Target, a DUF2442 domain-containing protein from cf. Phormidesmis sp. LEGE 11477: MAVYEDDRLAVSAHYLASSRELELTLDDGSRHLIPVDRLEMVESIADAYVLIAKPTDGQLSDVKVWGGGTAVYWEPIEQVFRVNELIAGVYGRPAWMESVSISV

Starting design, a 76-residue minibinder: NEEEEEEVFTEEDFERFISFLKENGLWDELKELLKNDDNMEKAFEFIQEAMKIAGFPPSYLPKMFLFLVKKIKKLQ

Folding the sequences together gives this model.
Amino acid sequence: MAVYEDDRLAVSAHYLASSRELELTLDDGSRHLIPVDRLEMVESIADAYVLIAKPTDGQLSDVKVWGGGTAVYWEPIEQVFRVNELIAGVYGRPAWMESVSISV
Amino acid sequence: NEEEEEEVFTEEDFERFISFLKENGLWDELKELLKNDDNMEKAFEFIQEAMKIAGFPPSYLPKMFLFLVKKIKKLQ
Repeated sequence: MAVYEDDRLAVSAHYLASSRELELTLDDGSRHLIPVDRLEMVESIADAYVLIAKPTDGQLSDVKVWGGGTAVYWEPIEQVFRVNELIAGVYGRPAWMESVSISV
Repeated sequence: NEEEEEEVFTEEDFERFISFLKENGLWDELKELLKNDDNMEKAFEFIQEAMKIAGFPPSYLPKMFLFLVKKIKKLQ
């Protein structure tokens, strides 16, 4: 398993439908809540990346830990995010981050 | 003006990584993995390790993975 030296590793990922948050539990026992509606979720259409339709609770509940804990994957919507970036509050490209910027 | 910020990495970076995969005998192995969707996590781990060895920033990984999967599935 090849991970970057500073990768934080998730041991579990669960979607919380009541709050629309991803709950990450890391190998050090810490717990992190990520607001999924602030994530830049895109698909490729005609050589451009466009935002996908707002995912349903059913789509979001099918989340898996990937890469030995380095990432999470939503198969129904084909989205991947790195745990390190989620924990740091990095939810997408800089332009996206400006459009969804709020106090953390 | 968002053209430079719409991509995490350049087309040159993308082609450089593909060349790295080919030069190291990894391209055909990745193509074989992606013939079966059950191998998607293994393909992600394969690309992650290859990118680390090639010296690419980890922030490139999610989109590099998605772009490579798209490219390889078009070829097959």

The site is largely a surface of target strands, carrying S44, Y49, W66, T70, A71, V80 and R82, bordered by loop residues such as V3, Y4, G67 and R93. The binder meets it mainly with helices 3 and 4. Binder F44 and F65 both lie against target W66 and V80, while binder Q48, K52 and K70 supply hydrogen bonds. All structures and binding effects described here are computed, and none is measured.

Step 1, F9P, is far superior to the starting design by the score. Position 9 lies in a binder loop and holds no lasting contact with the target as either phenylalanine or proline. Elsewhere, binder F67 loses its packing against target Y49. The contacts do not explain the gain, though proline may usefully restrict the loop's shape. This variant becomes the current lead.

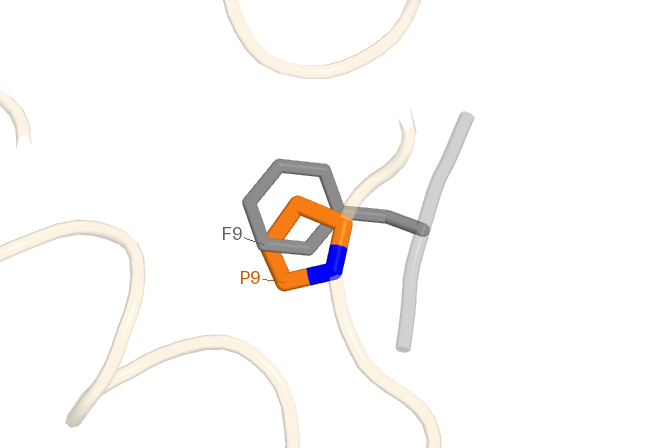
F9P, with no target residue near enough to draw; close-ups show the old side chain in gray, the new one in orange and target residues in blue. Throughout, dashed lines are the polar contacts of just the one model drawn; only those that persist from model to model count as bonds in the text.

Step 2, F14Y/P58S, scores about level with the current lead. In binder helix 1, the added hydroxyl turns a glancing contact with target Y49 into a hydrogen bond. In helix 4, serine keeps proline's packing on target Y4 and its backbone hydrogen bond to target R82, and trades packing on R82 for a further hydrogen bond. The new polar contacts bring no net benefit, and the pair is not kept.

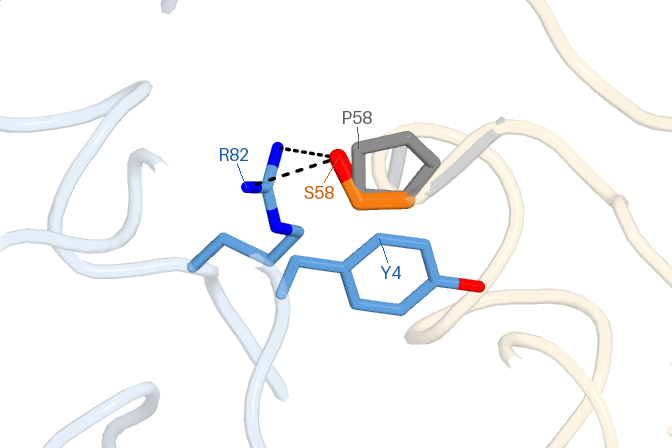
P58S with target Y4 and R82.

Step 3, E41K, is far inferior by the score. The glutamate in binder helix 3 rests against target W66, and with lysine the complex can no longer be modelled with confidence. Reversing the charge may be unfavorable here, but there is no reliable structure to show why.

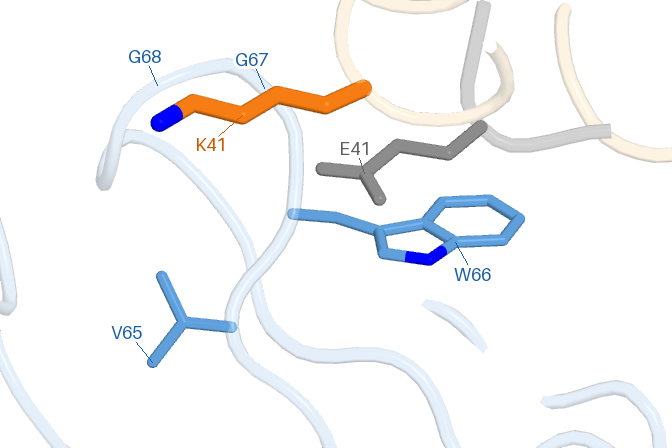
E41K with target V65, W66, G67 and G68.

In step 4, K63V/L66N, the score puts the variant far below the current lead. Both replacements are in binder helix 4. K63 lies against target Y49, which the shorter valine only grazes. L66 packs on target V80, whereas asparagine merely brushes V80 and nearby E78. Binder Q48 also loses a hydrogen bond to the backbone of target A2. Thinner nonpolar packing is a likely cause, though the two replacements cannot be separated.

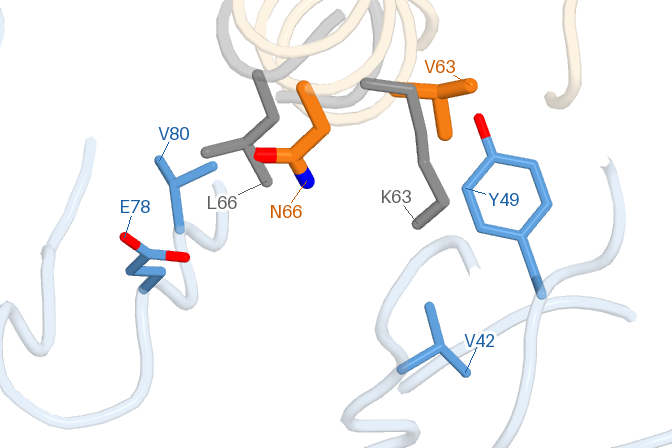
L66N and K63V with target V42, Y49, E78 and V80.

Step 5, Q48E/P58A, leaves the score essentially unchanged. In binder helix 3, glutamate retains the hydrogen bond to target T70 but gives up packing on T70 and the bond to the target A2 backbone. It now packs on target Y4 and sits near the like charge of target D7. Alanine at binder position 58 reproduces proline's contacts with target Y4 and R82. The current lead stands.

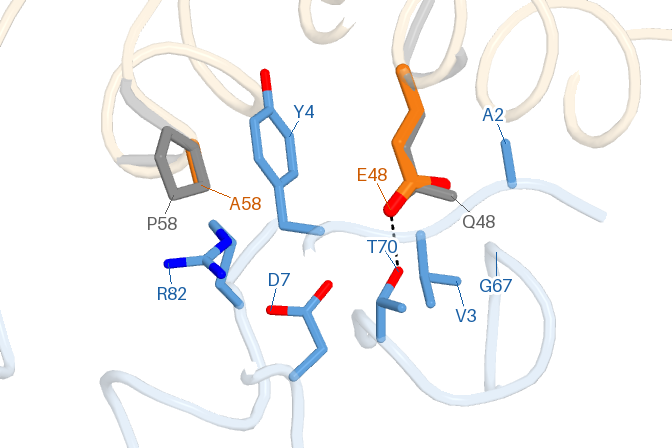
Q48E and P58A with target A2, V3, Y4, D7, G67, T70 and R82.

Step 6, F44V/K52R, proves far inferior by the score, and no dependable binding pose emerges. Both positions are in binder helix 3. F44 spans target W66, G67, A71 and V80, a patch that valine is probably too small to cover. K52 packs and hydrogen-bonds along target V3 and Y4, where arginine's broader tip might fit differently. Either replacement could be responsible.

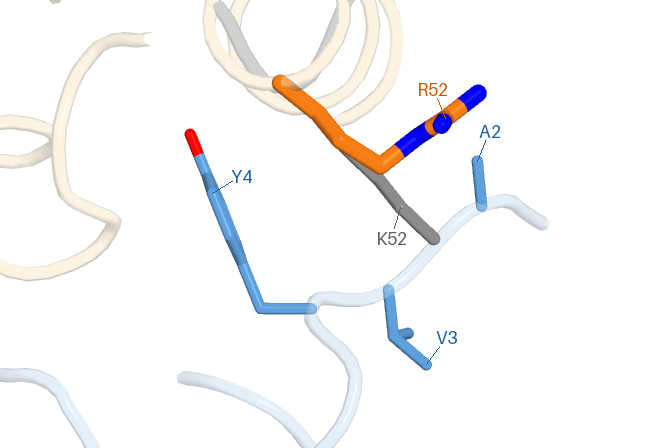
K52R with target A2, V3 and Y4, the variant laid onto the earlier design's pose.

Step 7, M40L, roughly ties with the current lead. Leucine in binder helix 3 keeps methionine's contact with target W66 and adds one with target Y73, while binder E49 loses its packing on target A2. Either nonpolar side chain appears to suit this aromatic patch. Methionine stays.

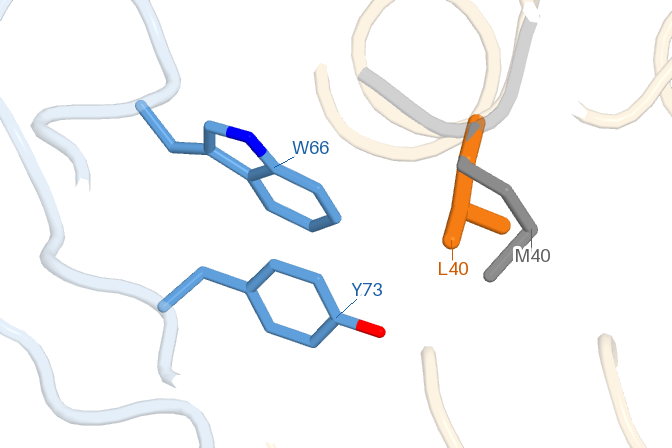
M40L with target W66 and Y73.

Step 8, P58A/S59I, is superior by the score. Alanine still packs on target Y4, although it loses proline's packing and backbone hydrogen bond with target R82. Next to it in binder helix 4, serine only skims target R82 and E85, while isoleucine settles against E85, presumably along the nonpolar part of that side chain. This added packing may help, but neither replacement is tested alone. Both are carried forward in the current lead.

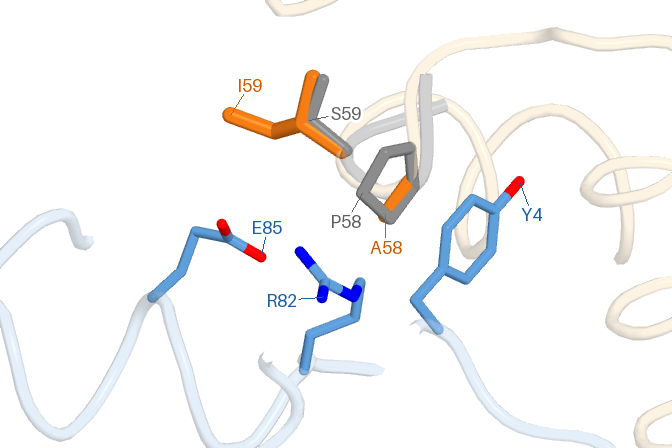
P58A and S59I with target Y4, R82 and E85.

Step 9, Q48E/L66I, comes out inferior by the score. Binder E48 again keeps the hydrogen bond to target T70, shifts its packing to target Y4 and approaches the negative charge of target D7. Isoleucine at binder position 66 packs on target E78 as well as V80. Binder K70 gains a salt bridge with target E78 but loses its hydrogen bond to the target S44 backbone. Charge repulsion may contribute, yet Q48E is also part of the neutral pair in step 5, so it cannot simply take the blame.

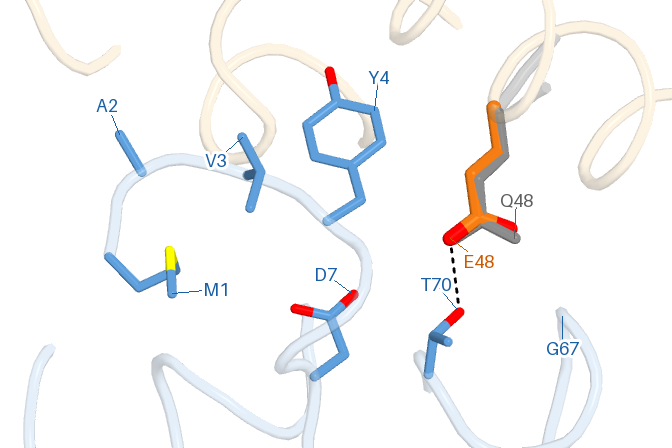
Q48E with target M1, A2, V3, Y4, D7, G67 and T70.

For step 10, N1S/V8L, the result is inferior by the score. Binder position 1 has no persistent target contact in either form, and leucine in the binder loop packs on target Y49 and R93 just as valine does. Farther off, binder P9 and K63 gain hydrogen bonds to target Y49 and the target V42 backbone, respectively, while binder K70 loses its bond to target S44. These contacts offer no clear reason for the decline.

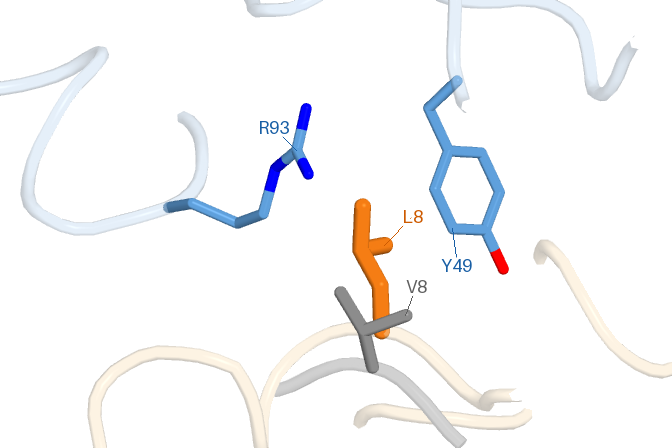
V8L with target Y49 and R93.

Step 11, A58L, is far inferior to the current lead by the score. Alanine packs on target Y4, but leucine leaves Y4 and lies on target R82. Binder helix 3 changes its contacts too: K52 exchanges its hydrogen bond to the target V3 backbone for a salt bridge with target D7, and E45 and E49 lose target M1 and A2. Proline, serine and alanine all keep the Y4 contact, which suggests that leucine is too bulky for this spot.

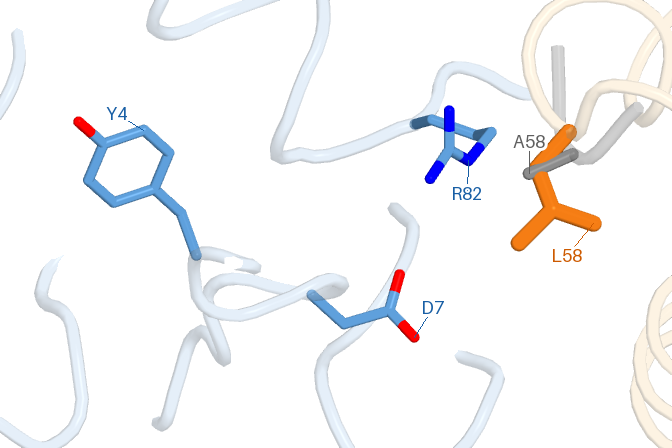
A58L with target Y4, D7 and R82.

With step 12, F65K/K70A, the design is far inferior by the score and cannot be placed reliably on the target. In binder helix 4, F65 covers target W66 and V80, and K70 hydrogen-bonds to the backbone of target S44. Lysine at 65 would bring a charge onto a nonpolar patch, and alanine at 70 has no side-chain donor. Both are plausible costs.

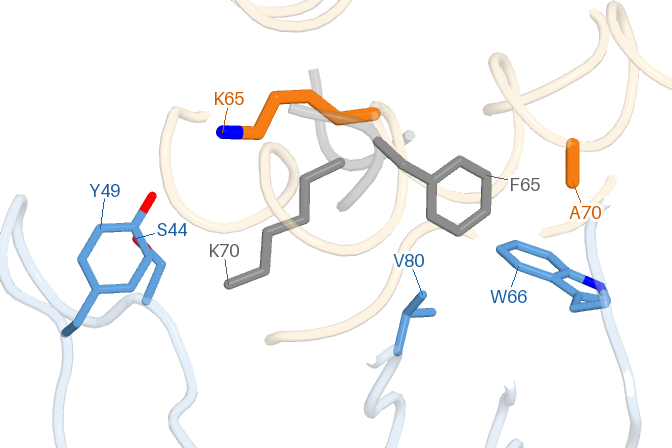
F65K and K70A with target S44, Y49, W66 and V80.

Step 13, Q48L, falls far below the current lead by the score. Binder Q48 both hydrogen-bonds to target T70 and packs against it, while leucine does neither and lies on target Y4. Binder P62 also loses its packing on target R82, although binder A58 gains some there. Glutamate keeps the T70 bond in two pairs that fare less badly, so a polar group able to reach the threonine seems important.

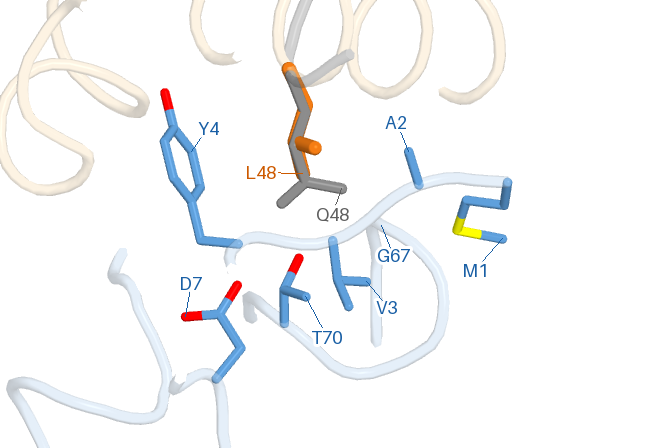
Q48L with target M1, A2, V3, Y4, D7, G67 and T70.

Step 14, F65H/L66E, is far inferior by the score, and the modelled pose is unreliable. Binder F65 and L66 both pack on target V80, with F65 also covering target W66. Histidine is smaller and more polar than phenylalanine, and glutamate would put a charge beside V80. The pair probably spoils a nonpolar contact surface, though each replacement's share is unknown.

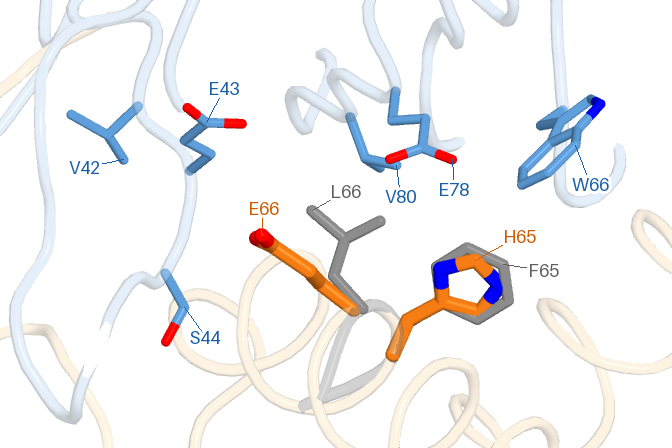
L66E and F65H with target V42, E43, S44, W66, E78 and V80, the variant laid onto the earlier design's pose.

The score rates step 15, A58M/K70V, as inferior. Methionine at binder position 58 loses target Y4 and makes only faint contact with target R82. Valine at binder position 70 packs on target S44 but cannot replace lysine's hydrogen bond. Binder helix 3 shifts its contacts as in step 11, with K52 leaving the target V3 backbone for target D7. That fits a size limit at position 58, although K70V may also contribute.

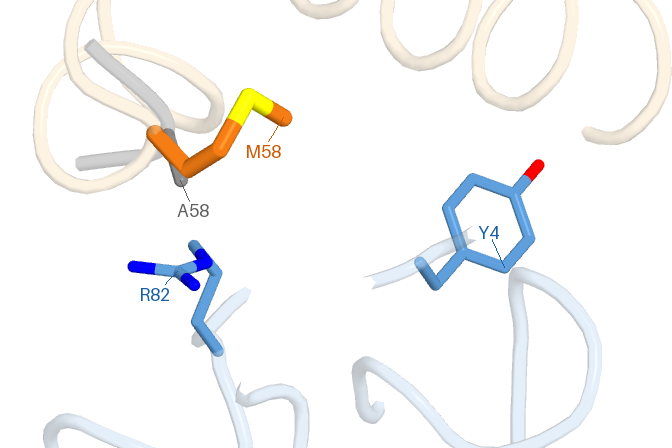
A58M with target Y4 and R82.

Step 16, F44Y/L61V, is superior by the score. Tyrosine in binder helix 3 preserves the ring's packing on target W66, G67, A71 and V80, with no hydrogen bond evident for its hydroxyl. In helix 4, leucine only grazes target R82, whereas valine packs on target Y4. Binder A58 regains its backbone hydrogen bond to R82, and binder Q48 gains packing on target V3 while losing it on T70. A closer fit around Y4 may explain the gain, but the credit belongs to the pair, which joins the current lead.

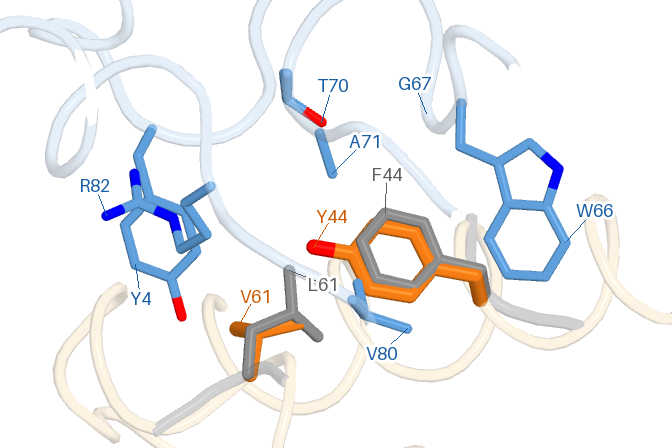
F44Y and L61V with target Y4, W66, G67, T70, A71, V80 and R82.

Step 17, V8E/F56I, is far inferior by the score. Both positions lie in binder loops. Glutamate forms a salt bridge with target R93 but loses valine's packing on target Y49, and isoleucine keeps the backbone hydrogen bond to target Y4. Elsewhere, binder Y44 loses contact with target G67, and binder A58 and K70 lose their hydrogen bonds to target R82 and S44. The salt bridge apparently cannot offset these losses, and neither replacement is kept.

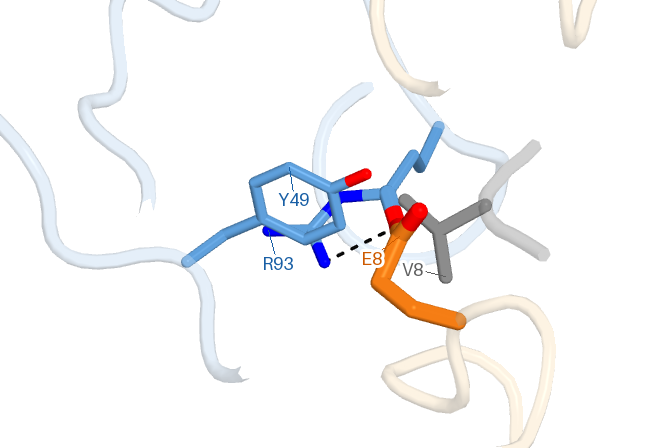
V8E with target Y49 and R93, the old binder laid onto the new pose.

The best design overall comes from step 16 and carries F9P/F44Y/P58A/S59I/L61V. It is far superior to the start by the score, and its interface is predicted with confidence.

Final design: NEEEEEEVPTEEDFERFISFLKENGLWDELKELLKNDDNMEKAYEFIQEAMKIAGFPAIYVPKMFLFLVKKIKKLQ

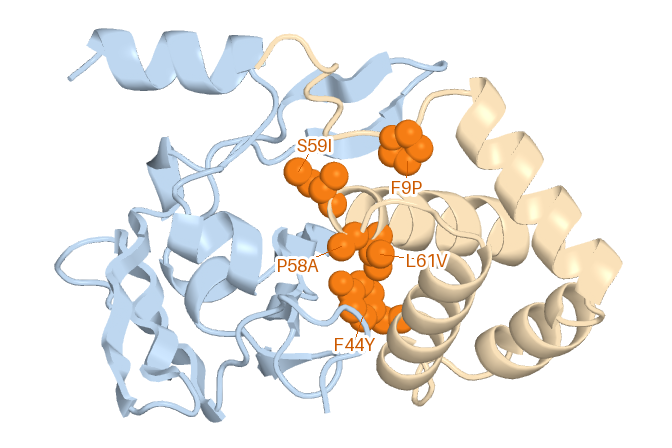
The whole final complex, with the target in pale blue, the binder in pale orange and the side chains that differ from the start as orange spheres.

For this target, the predictions favor a nonpolar center over target W66 and V80: aromatic rings at binder positions 44 and 65, leucine at 66, and methionine or leucine at 40. Around it they favor binder E41 against target W66 and Q48 hydrogen-bonded to target T70, with binder K52 along target V3 and Y4, K63 on target Y49 and K70 at the target S44 backbone. Binder position 58 does best with a small side chain against target Y4, and the best design joins it with valine at 61 and isoleucine at 59, the latter on target E85. In the binder's first loop, V8 rests on target Y49 and R93, and proline at 9 helps without any steady contact. Many of these preferences rest on paired replacements and remain tentative.

The clearest things to avoid, by prediction, are lysine at binder position 41, leucine at 48 and bulk at 58. Pairs that shrink the nonpolar center or make it polar also fare badly, and an added hydrogen bond or salt bridge is not in itself a sign of stronger predicted binding.